The target is a helix-turn-helix domain protein from cyanobacteria (Cyanophyceae). The site considered here is a mostly helical surface, with short loop segments and a mix of nonpolar and charged side chains.

Target sequence: MTSKHQISRSNENIFADLGFSAEEAEVLRIRADLMLSLRHLIEVHHWSIGQAAQQFKTSESQIGDLINGEIEQFSIERLVSMLTNAGMKVRVEVLPTDT

The binder is a nanobody (VHH), starting from this sequence: QVQLQESGGGLVQPGGSLRLSCAASGYIEDFISLNWVRQAPGEGREWVSGIAASRGRTYYADSVKGRFTIARDNVKNTLYLLMDSLKSDDTAVYYCARARMDVRRDRLHFYWGQGTQVTVSS

The predicted pose of the binder on its target:
């Protein structure tokens, strides 16, 4: 572990750097990526919390959780549904670990 | 720039208790989680506990549930780990880590402290 982890290594699984198991870290990485995509949509469109809830077909409470990065409050299934409701498609790639 | 400083480590006997602190200084904005991570000699890092920055929901690794309590003080800008019923397996350097979500760069950033040593020995 280095004192410079504040510098992004966006292609690495940062949850592994936190010490989660390989299995858990991969699930968390996917959740984080999907949550960042949803937040990006809110920022680009300048949506209010209410507008985001409408677009994602979810509650304002869940939008609050999303904005606050409450990663344990979301399943991958739920995040995909929210993205789809907002007109996005989610593509999944499976890669070998030795890339 | 955020700087994190852990303290409160030390030598304790099995069954003992310690309280770790992590003070943050500098500009603190847009953090989403605050975490404790430990690393025992010769081993990889193990995530221990986390707290959501906004609503204060807490999370624990199975290895520490019921024994450790994470807490924070927003006024003092300090993260705590209250450790009870310590075991030799808890011997490690304990680090605090804070996550920030960078929406413009579509990634997470972590800020790490220097670590504080906890040694549990009979």
């Amino acid at each position: 572990m280095t004192s410079k982890h504040q510098i992004s290594r966006s292609n690495e699984n940062i949850f592994a750097d936190l010490g989660f198991s390989a299995e858990e870290a991969e699930v968390l990485r996917i959740r984080a990526d999907l949550m960042l995509s949803l937040r990006h949509l809110i920022e680009v469109h300048h949506w209010s919390i209410g507008q985001a809830a409408q677009q994602f077909k979810t509650s304002e409470s869940q939008i609050g959780d999303l904005i606050n990065g409450e990663i344990e409050q979301f399943s991958i299934e739920r995040l995909v549904s929210m993205l789809t409701n907002a007109g996005m498609k989610v593509r999944v790639e499976v890669l070998p670990t030795d890339t | 720039q955020v700087q994190l400083q852990e303290s409160g480590g030390g030598l304790v006997q099995p069954g003992g208790s310690l309280r770790l602190s992590c003070a943050a200084s500098g500009y603190i904005e847009d953090f989403i989680s605050l975490n404790w991570v430990r690393q025992a000699p010769g081993e990889g890092r193990e995530w221990v506990s986390g707290i959501a920055a906004s609503r204060g929901r807490t999370y624990y690794a199975d290895s520490v549930k019921g024994r450790f309590t994470i807490a924070r003080d927003n006024v003092k800008n300090t993260l705590y780990l209250l450790m009870d019923s310590l075991k030799s397996d808890d011997t490690a350097v304990y680090y605090c880590a804070r996550a920030r979500m960078d929406v413009r760069r579509d990634r997470l950033h972590f800020y790490w402290g220097q670590g504080t040593q906890v040694t549990v020995s009979s």

Every effect described rests on a computational assessment of a predicted interface, so neither structures nor outcomes are measurements. Numbering runs sequentially along each chain, without an antibody scheme, and residues belong to the binder unless marked as the target's. Each design is compared with the parent, the best design up to that point. The first parent is the starting nanobody, which cannot be placed on the target with confidence.

## Design 1: R55->I

With R55->I in CDR2, predicted affinity decreases, and the parent stays. A flexible, positive side chain becomes a branched, nonpolar one, but neither version docks reliably enough for contacts to explain the loss.

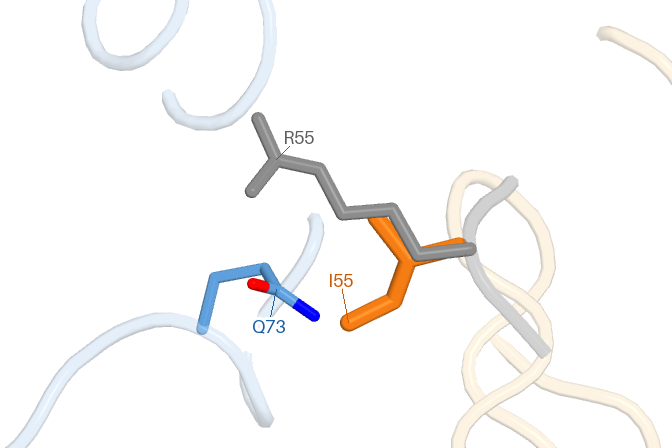
R55->I near target Q73, with the old binder laid onto the new pose, the old side chain gray, the new one orange and target residues blue. In every panel, a dashed line is a polar contact in that particular model; the text counts only contacts that most of the models share.

## Design 2: R107->W

The CDR3 replacement R107->W leaves predicted affinity about the same and is not kept. Tryptophan offers a broad ring for burial, yet the nanobody's placement remains uncertain.

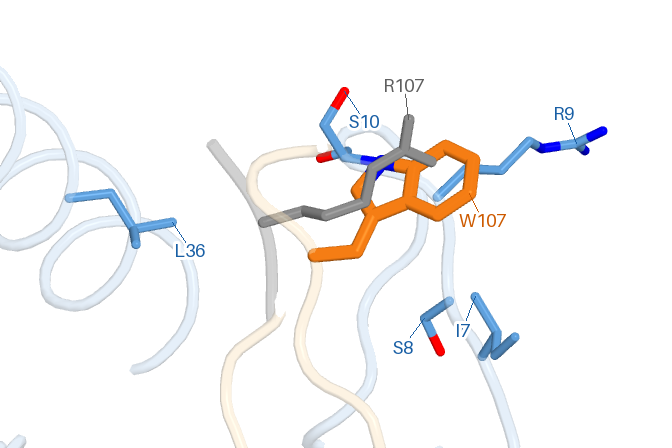
R107->W with target I7, S8, R9, S10 and L36.

## Design 3: A99->L

A99->L, in CDR3, is predicted to boost binding, and this design becomes the parent. The nanobody now has a credible pose, in which L99 grazes target I14 and F15. Leucine reaches farther than alanine and plausibly suits this nonpolar patch, although such light contact may not explain the whole gain.

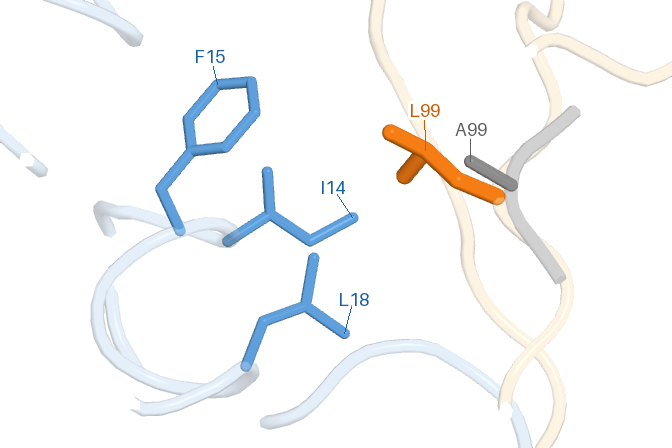
A99->L with target I14, F15 and L18.

## Design 4: M101->P

Predicted affinity holds steady with M101->P in CDR3, so methionine stays. M101 rests against target L36 and R39, whereas proline makes no lasting contact. Elsewhere, Q114 gains a hydrogen bond to the backbone of target S3, and W112 leaves target L18. Methionine's packing seems dispensable in this parent, or its loss is offset.

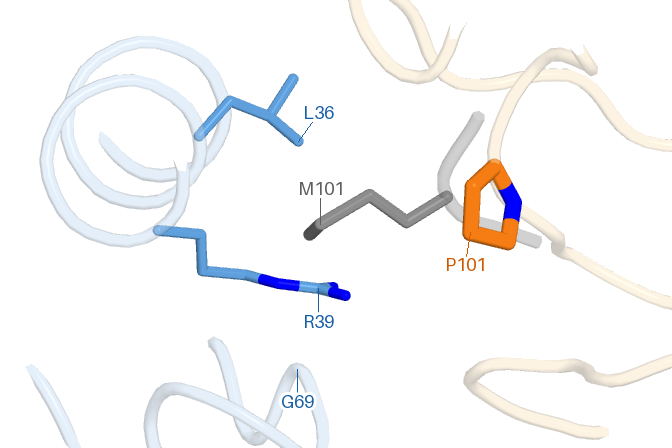
M101->P with target L36, R39 and G69.

## Design 5: R55->G

R55->G has little effect on predicted binding and is not adopted. The arginine hydrogen-bonds to the side chain and backbone of target S61, forms a salt bridge with target D65, and makes a backbone hydrogen bond to target E70. Glycine keeps none of these. Meanwhile, L99 settles against target F15, and W112 loses target D17 and L18. Even a well-connected polar residue may add little overall, perhaps because its bonds replace equally good ones with water.

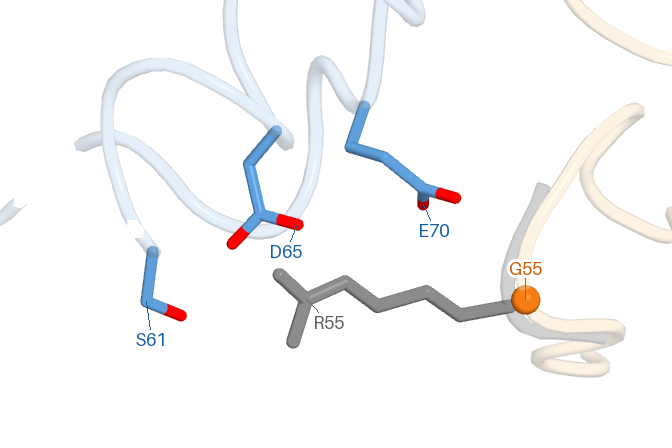
R55->G with target S61, D65 and E70.

## Design 6: L99->N

Predicted affinity decreases sharply with L99->N, and leucine is retained. Its light contact with target I14 and F15 gives way to a complex with no dependable pose. Asparagine is close to leucine in size but polar, and alanine is nonpolar but short, so this position appears to need both reach and hydrophobicity.

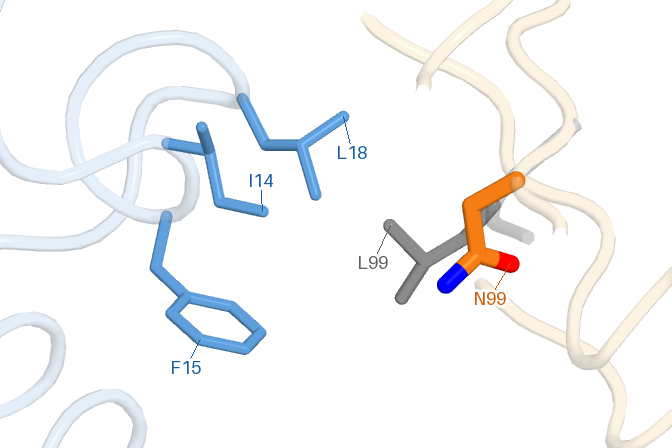
L99->N with target I14, F15 and L18.

## Design 7: R55->N

R55->N is predicted to diminish binding greatly and is dropped. The parent's pose, with R55 bonded to target S61, D65 and E70, has no reliable counterpart here. Losing arginine cannot be the whole reason, because glycine is tolerated. Asparagine presumably brings a cost of its own, which the contacts do not reveal.

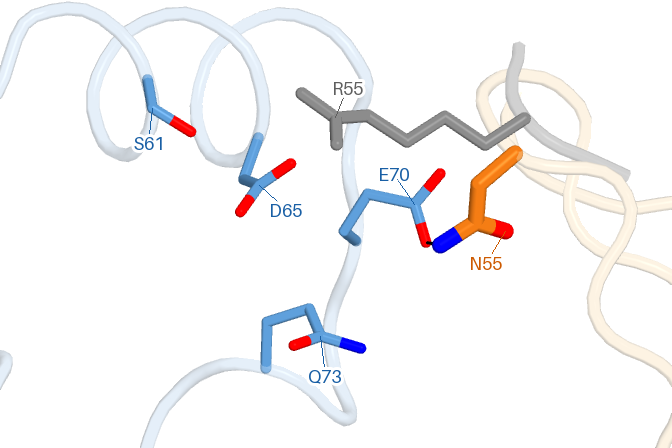
R55->N with target S61, D65, E70 and Q73.

## Design 8: D30->W

In CDR1, D30->W decreases predicted affinity, so aspartate stays. D30 has no consistent partner in this parent, yet tryptophan makes the docking uncertain. The bulky ring may crowd the interface, or the lost negative charge may matter.

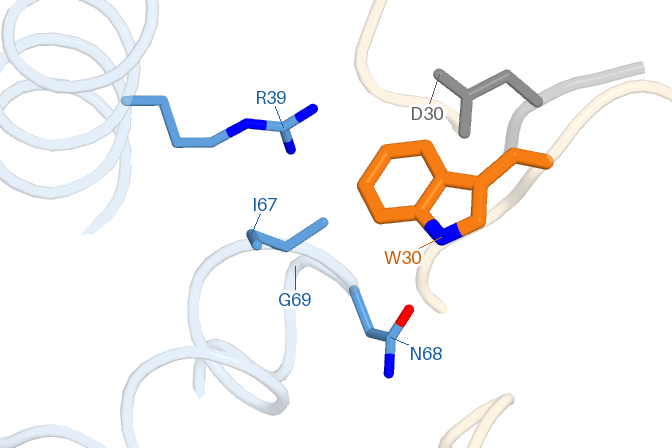
D30->W with target R39, I67, N68 and G69.

## Design 9: A52->T

Predicted affinity increases with A52->T in CDR2, which is carried forward. Alanine only brushes target E70, while threonine lies against target E72 and hydrogen-bonds to it. The pose shifts, and V103 gains packing against target R39. A small hydroxyl-bearing side chain seems well matched to this acidic stretch, though the repositioning may also contribute.

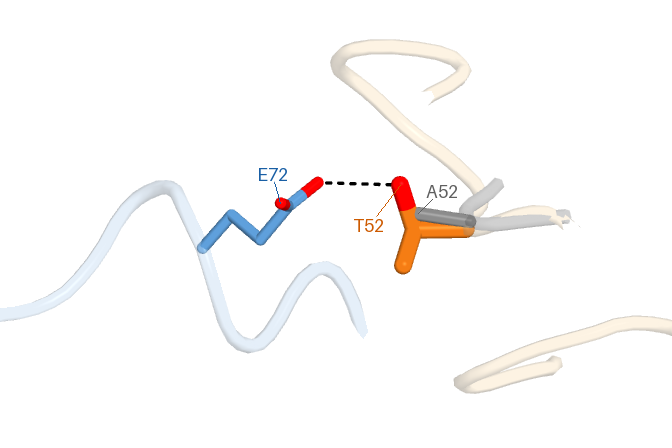
A52->T with target E72, the old binder laid onto the new pose.

## Design 10: D106->R

The charge reversal D106->R in CDR3 is predicted to boost binding and joins the parent. Aspartate scarcely reaches target L36, but arginine extends to target H40, packing against it and forming a hydrogen bond. Its length and hydrogen-bond donors probably let it use more of this helix.

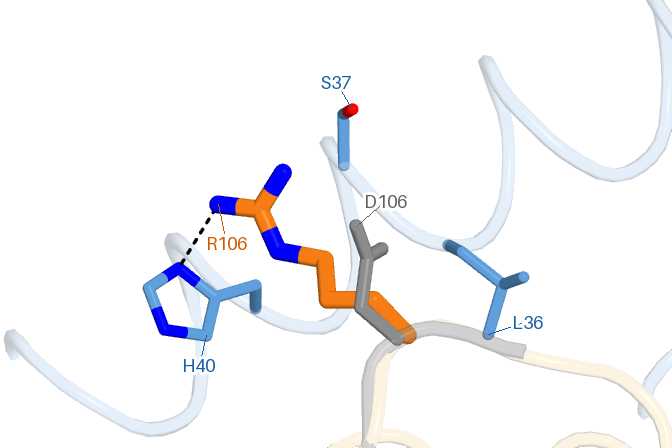
D106->R with target L36, S37 and H40.

## Design 11: R107->K

With R107->K, predicted affinity is essentially unchanged, and arginine remains. Both side chains skim target L36, and lysine also grazes target N11. The result fits a conservative exchange at a lightly engaged position.

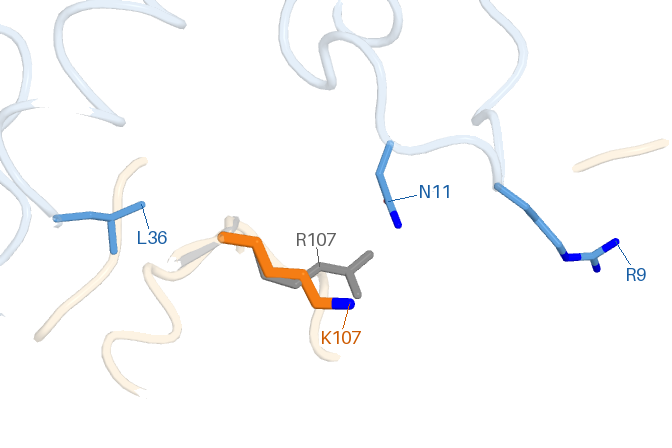
R107->K with target R9, N11 and L36.

## Design 12: R107->Q

R107->Q is predicted to diminish binding and is set aside. Glutamine keeps the faint contact with target L36, but the nanobody moves. S54 meets target N68, and R55 gains a salt bridge to target D65 and a backbone hydrogen bond to target E70. In exchange, F31 loses its backbone bond to target N68, I32 leaves target F15, and T52 loses its bond to target E72.

Positive charge may help hold this parent's pose, since lysine is tolerated. Uncharged tryptophan also costs nothing, but that comparison involves a parent with no settled pose.

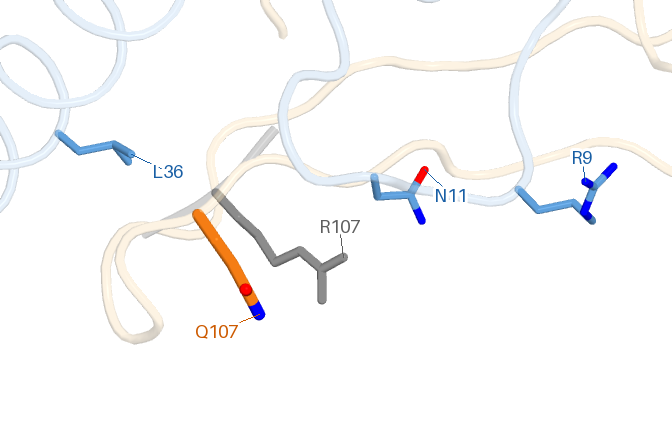
R107->Q with target R9, N11 and L36.

## Design 13: M101->K

Predicted affinity decreases steeply with M101->K, which is discarded. In this parent, M101 nestles among target A32, M35, L36 and R39; with lysine, no trustworthy pose emerges. Proline's tolerance in an earlier parent suggests that lost packing is not the main problem. More likely, a positive charge sits poorly among nonpolar residues and beside an arginine.

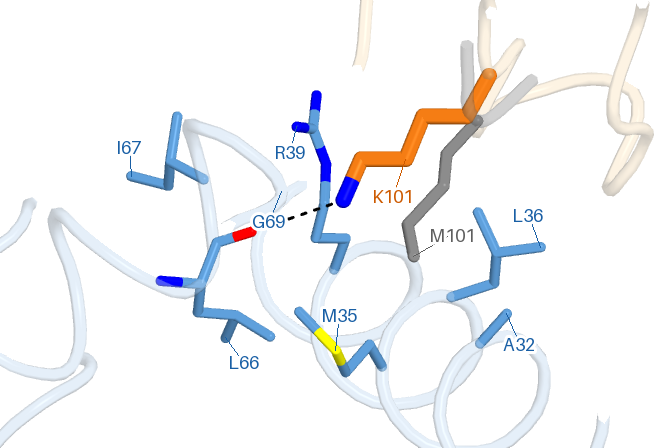
M101->K with target A32, M35, L36, R39, L66, I67 and G69.

## Design 14: F31->M

F31->M in CDR1 is predicted to diminish binding strongly, so phenylalanine stays. The backbone of F31 hydrogen-bonds to that of target N68, whereas M31 merely brushes target N68 and G69. I32 also loses its packing with target F15, and S54 its hydrogen bond to target Q73. Methionine has the same backbone atoms, so the ring may act indirectly by shaping the loop.

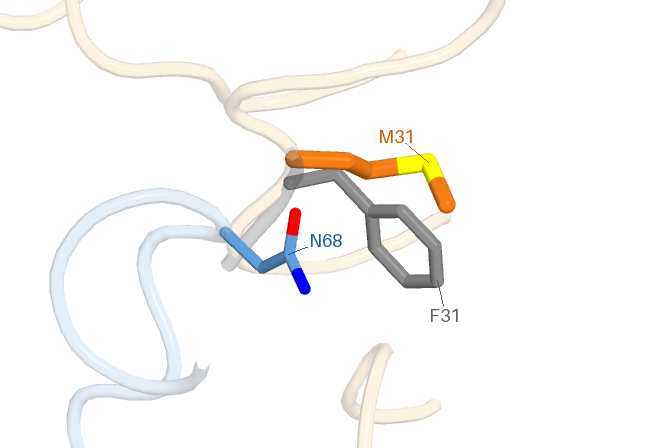
F31->M with target N68.

## Design 15: D30->T

A large decrease in predicted affinity follows D30->T, and the parent stands. D30 by now forms a salt bridge with target R39, while threonine makes only glancing contact with target R39 and I67. R55 gains a backbone bond and packing with target E70, but F31, I32 and W47 lose their contacts with target N68, F15 and H5, respectively. Together with the tryptophan result, this suggests that negative charge is useful here.

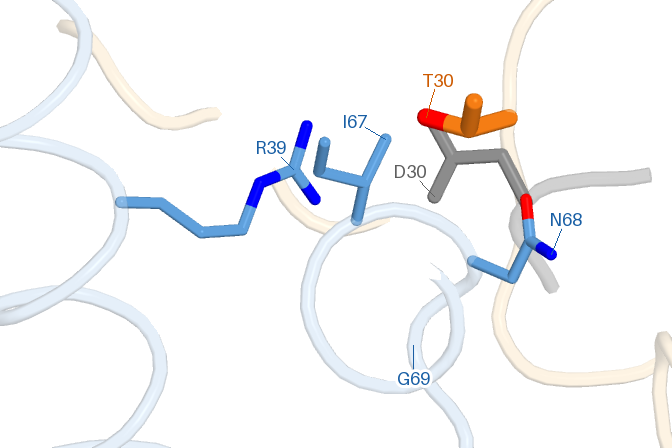
D30->T with target R39, I67, N68 and G69.

## Design 16: A53->T

With A53->T in CDR2, predicted affinity decreases, and alanine is kept. A53 lightly touches target E70, whereas threonine finds no steady partner and the pose shifts. I32 moves from target F15 to G69, V37 meets target L18, and R45 hydrogen-bonds to the backbone of target D17. The D30 salt bridge to target R39 and the F31 backbone bond to target N68 disappear. The branched side chain may fit the loop poorly, but the contacts do not establish this.

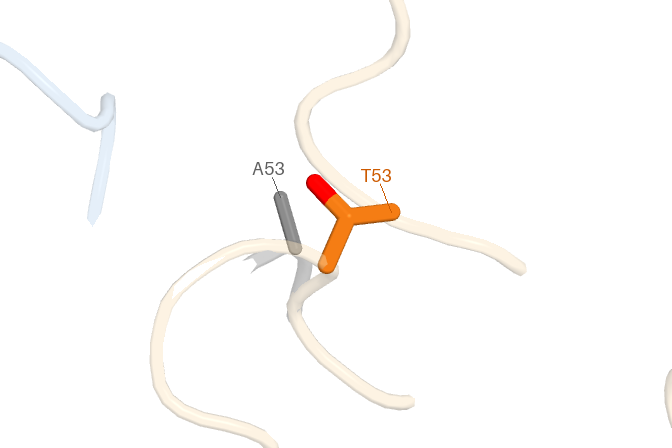
A53->T, the old binder laid onto the new pose, with no target residue close enough to draw.

## Design 17: R55->G

In the current parent, R55->G again leaves predicted affinity about level and is not kept. Here arginine just rests against target E72, and glycine gives up that contact. The side chain thus looks dispensable in both settings.

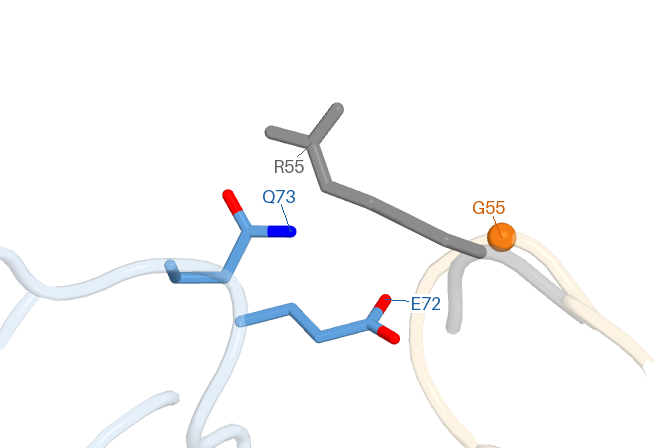
R55->G with target E72 and Q73.

## Design 18: F110->T

F110->T in CDR3 increases predicted affinity and is adopted. Phenylalanine lies against target I7, I14 and L18, while threonine keeps only target I14. As the pose shifts, framework V37 reaches target L18, R45 bonds to the backbone of target D17, and I32 trades target F15 for G69. D30 and F31 lose their bonds to target R39 and N68.

The smaller side chain may let the framework approach the target. However, the same contacts change elsewhere with A53->T, which has the opposite outcome, so they alone do not explain the gain.

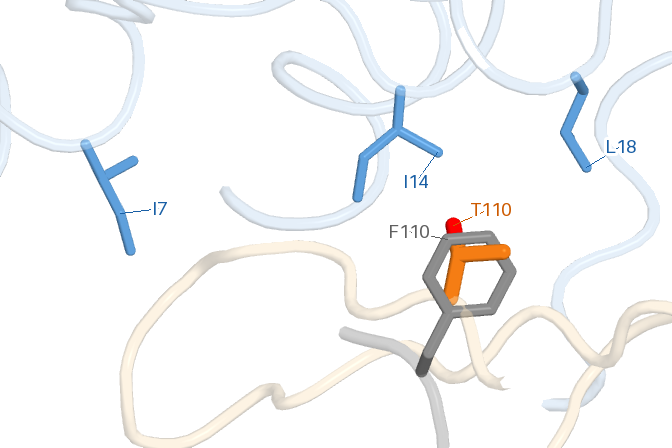
F110->T with target I7, I14 and L18.

## What the target wants

The best design overall carries A52->T + A99->L + D106->R + F110->T. Its interface is confidently modelled, and its predicted affinity is far above that of the start.

Final sequence: QVQLQESGGGLVQPGGSLRLSCAASGYIEDFISLNWVRQAPGEGREWVSGITASRGRTYYADSVKGRFTIARDNVKNTLYLLMDSLKSDDTAVYYCARLRMDVRRRRLHTYWGQGTQVTVSS

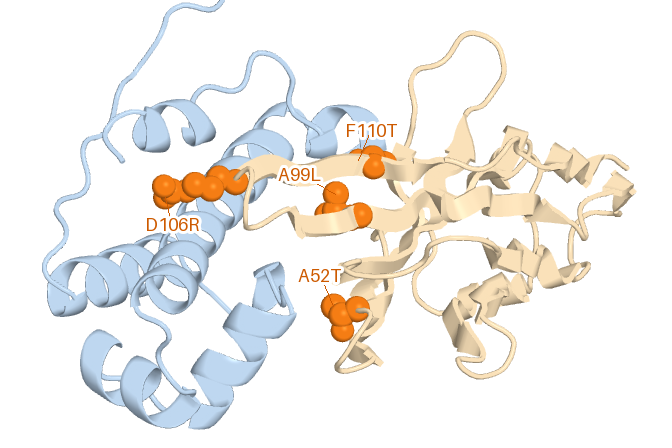
The final complex, with the target pale blue, the binder pale orange and side chains that differ from the start as orange spheres.

The predictions favor a largely nonpolar CDR3 surface. L99 and L108 cover target I14 and F15, M101 lies against target A32, M35, L36 and I71, and V103 meets target R39. Position 99 does best with a hydrophobic side chain of leucine's reach, 110 with threonine rather than phenylalanine, and 106 with a long hydrogen-bond donor, which finally bonds to target S37 and rests on target H40. Framework V37, R45, W47 and W112 engage target D17 through F20, though no replacement tests them.

On the polar side, the predictions favor a small hydroxyl at 52, bonded to target E70 in the final pose. R55 and R57 form salt bridges with target D65, and R57 also with target E70, while S54 and Y59 hydrogen-bond to target N68 and Q73, respectively. In earlier parents, position 55 tolerates glycine but fares worse with isoleucine or asparagine.

The predictions also favor keeping D30, F31, a small residue at 53 and a positive one at 107, although those comparisons precede the last shift in pose. They argue strongly against polar asparagine at 99 or charged lysine at 101, where the binder meets the target's nonpolar surface.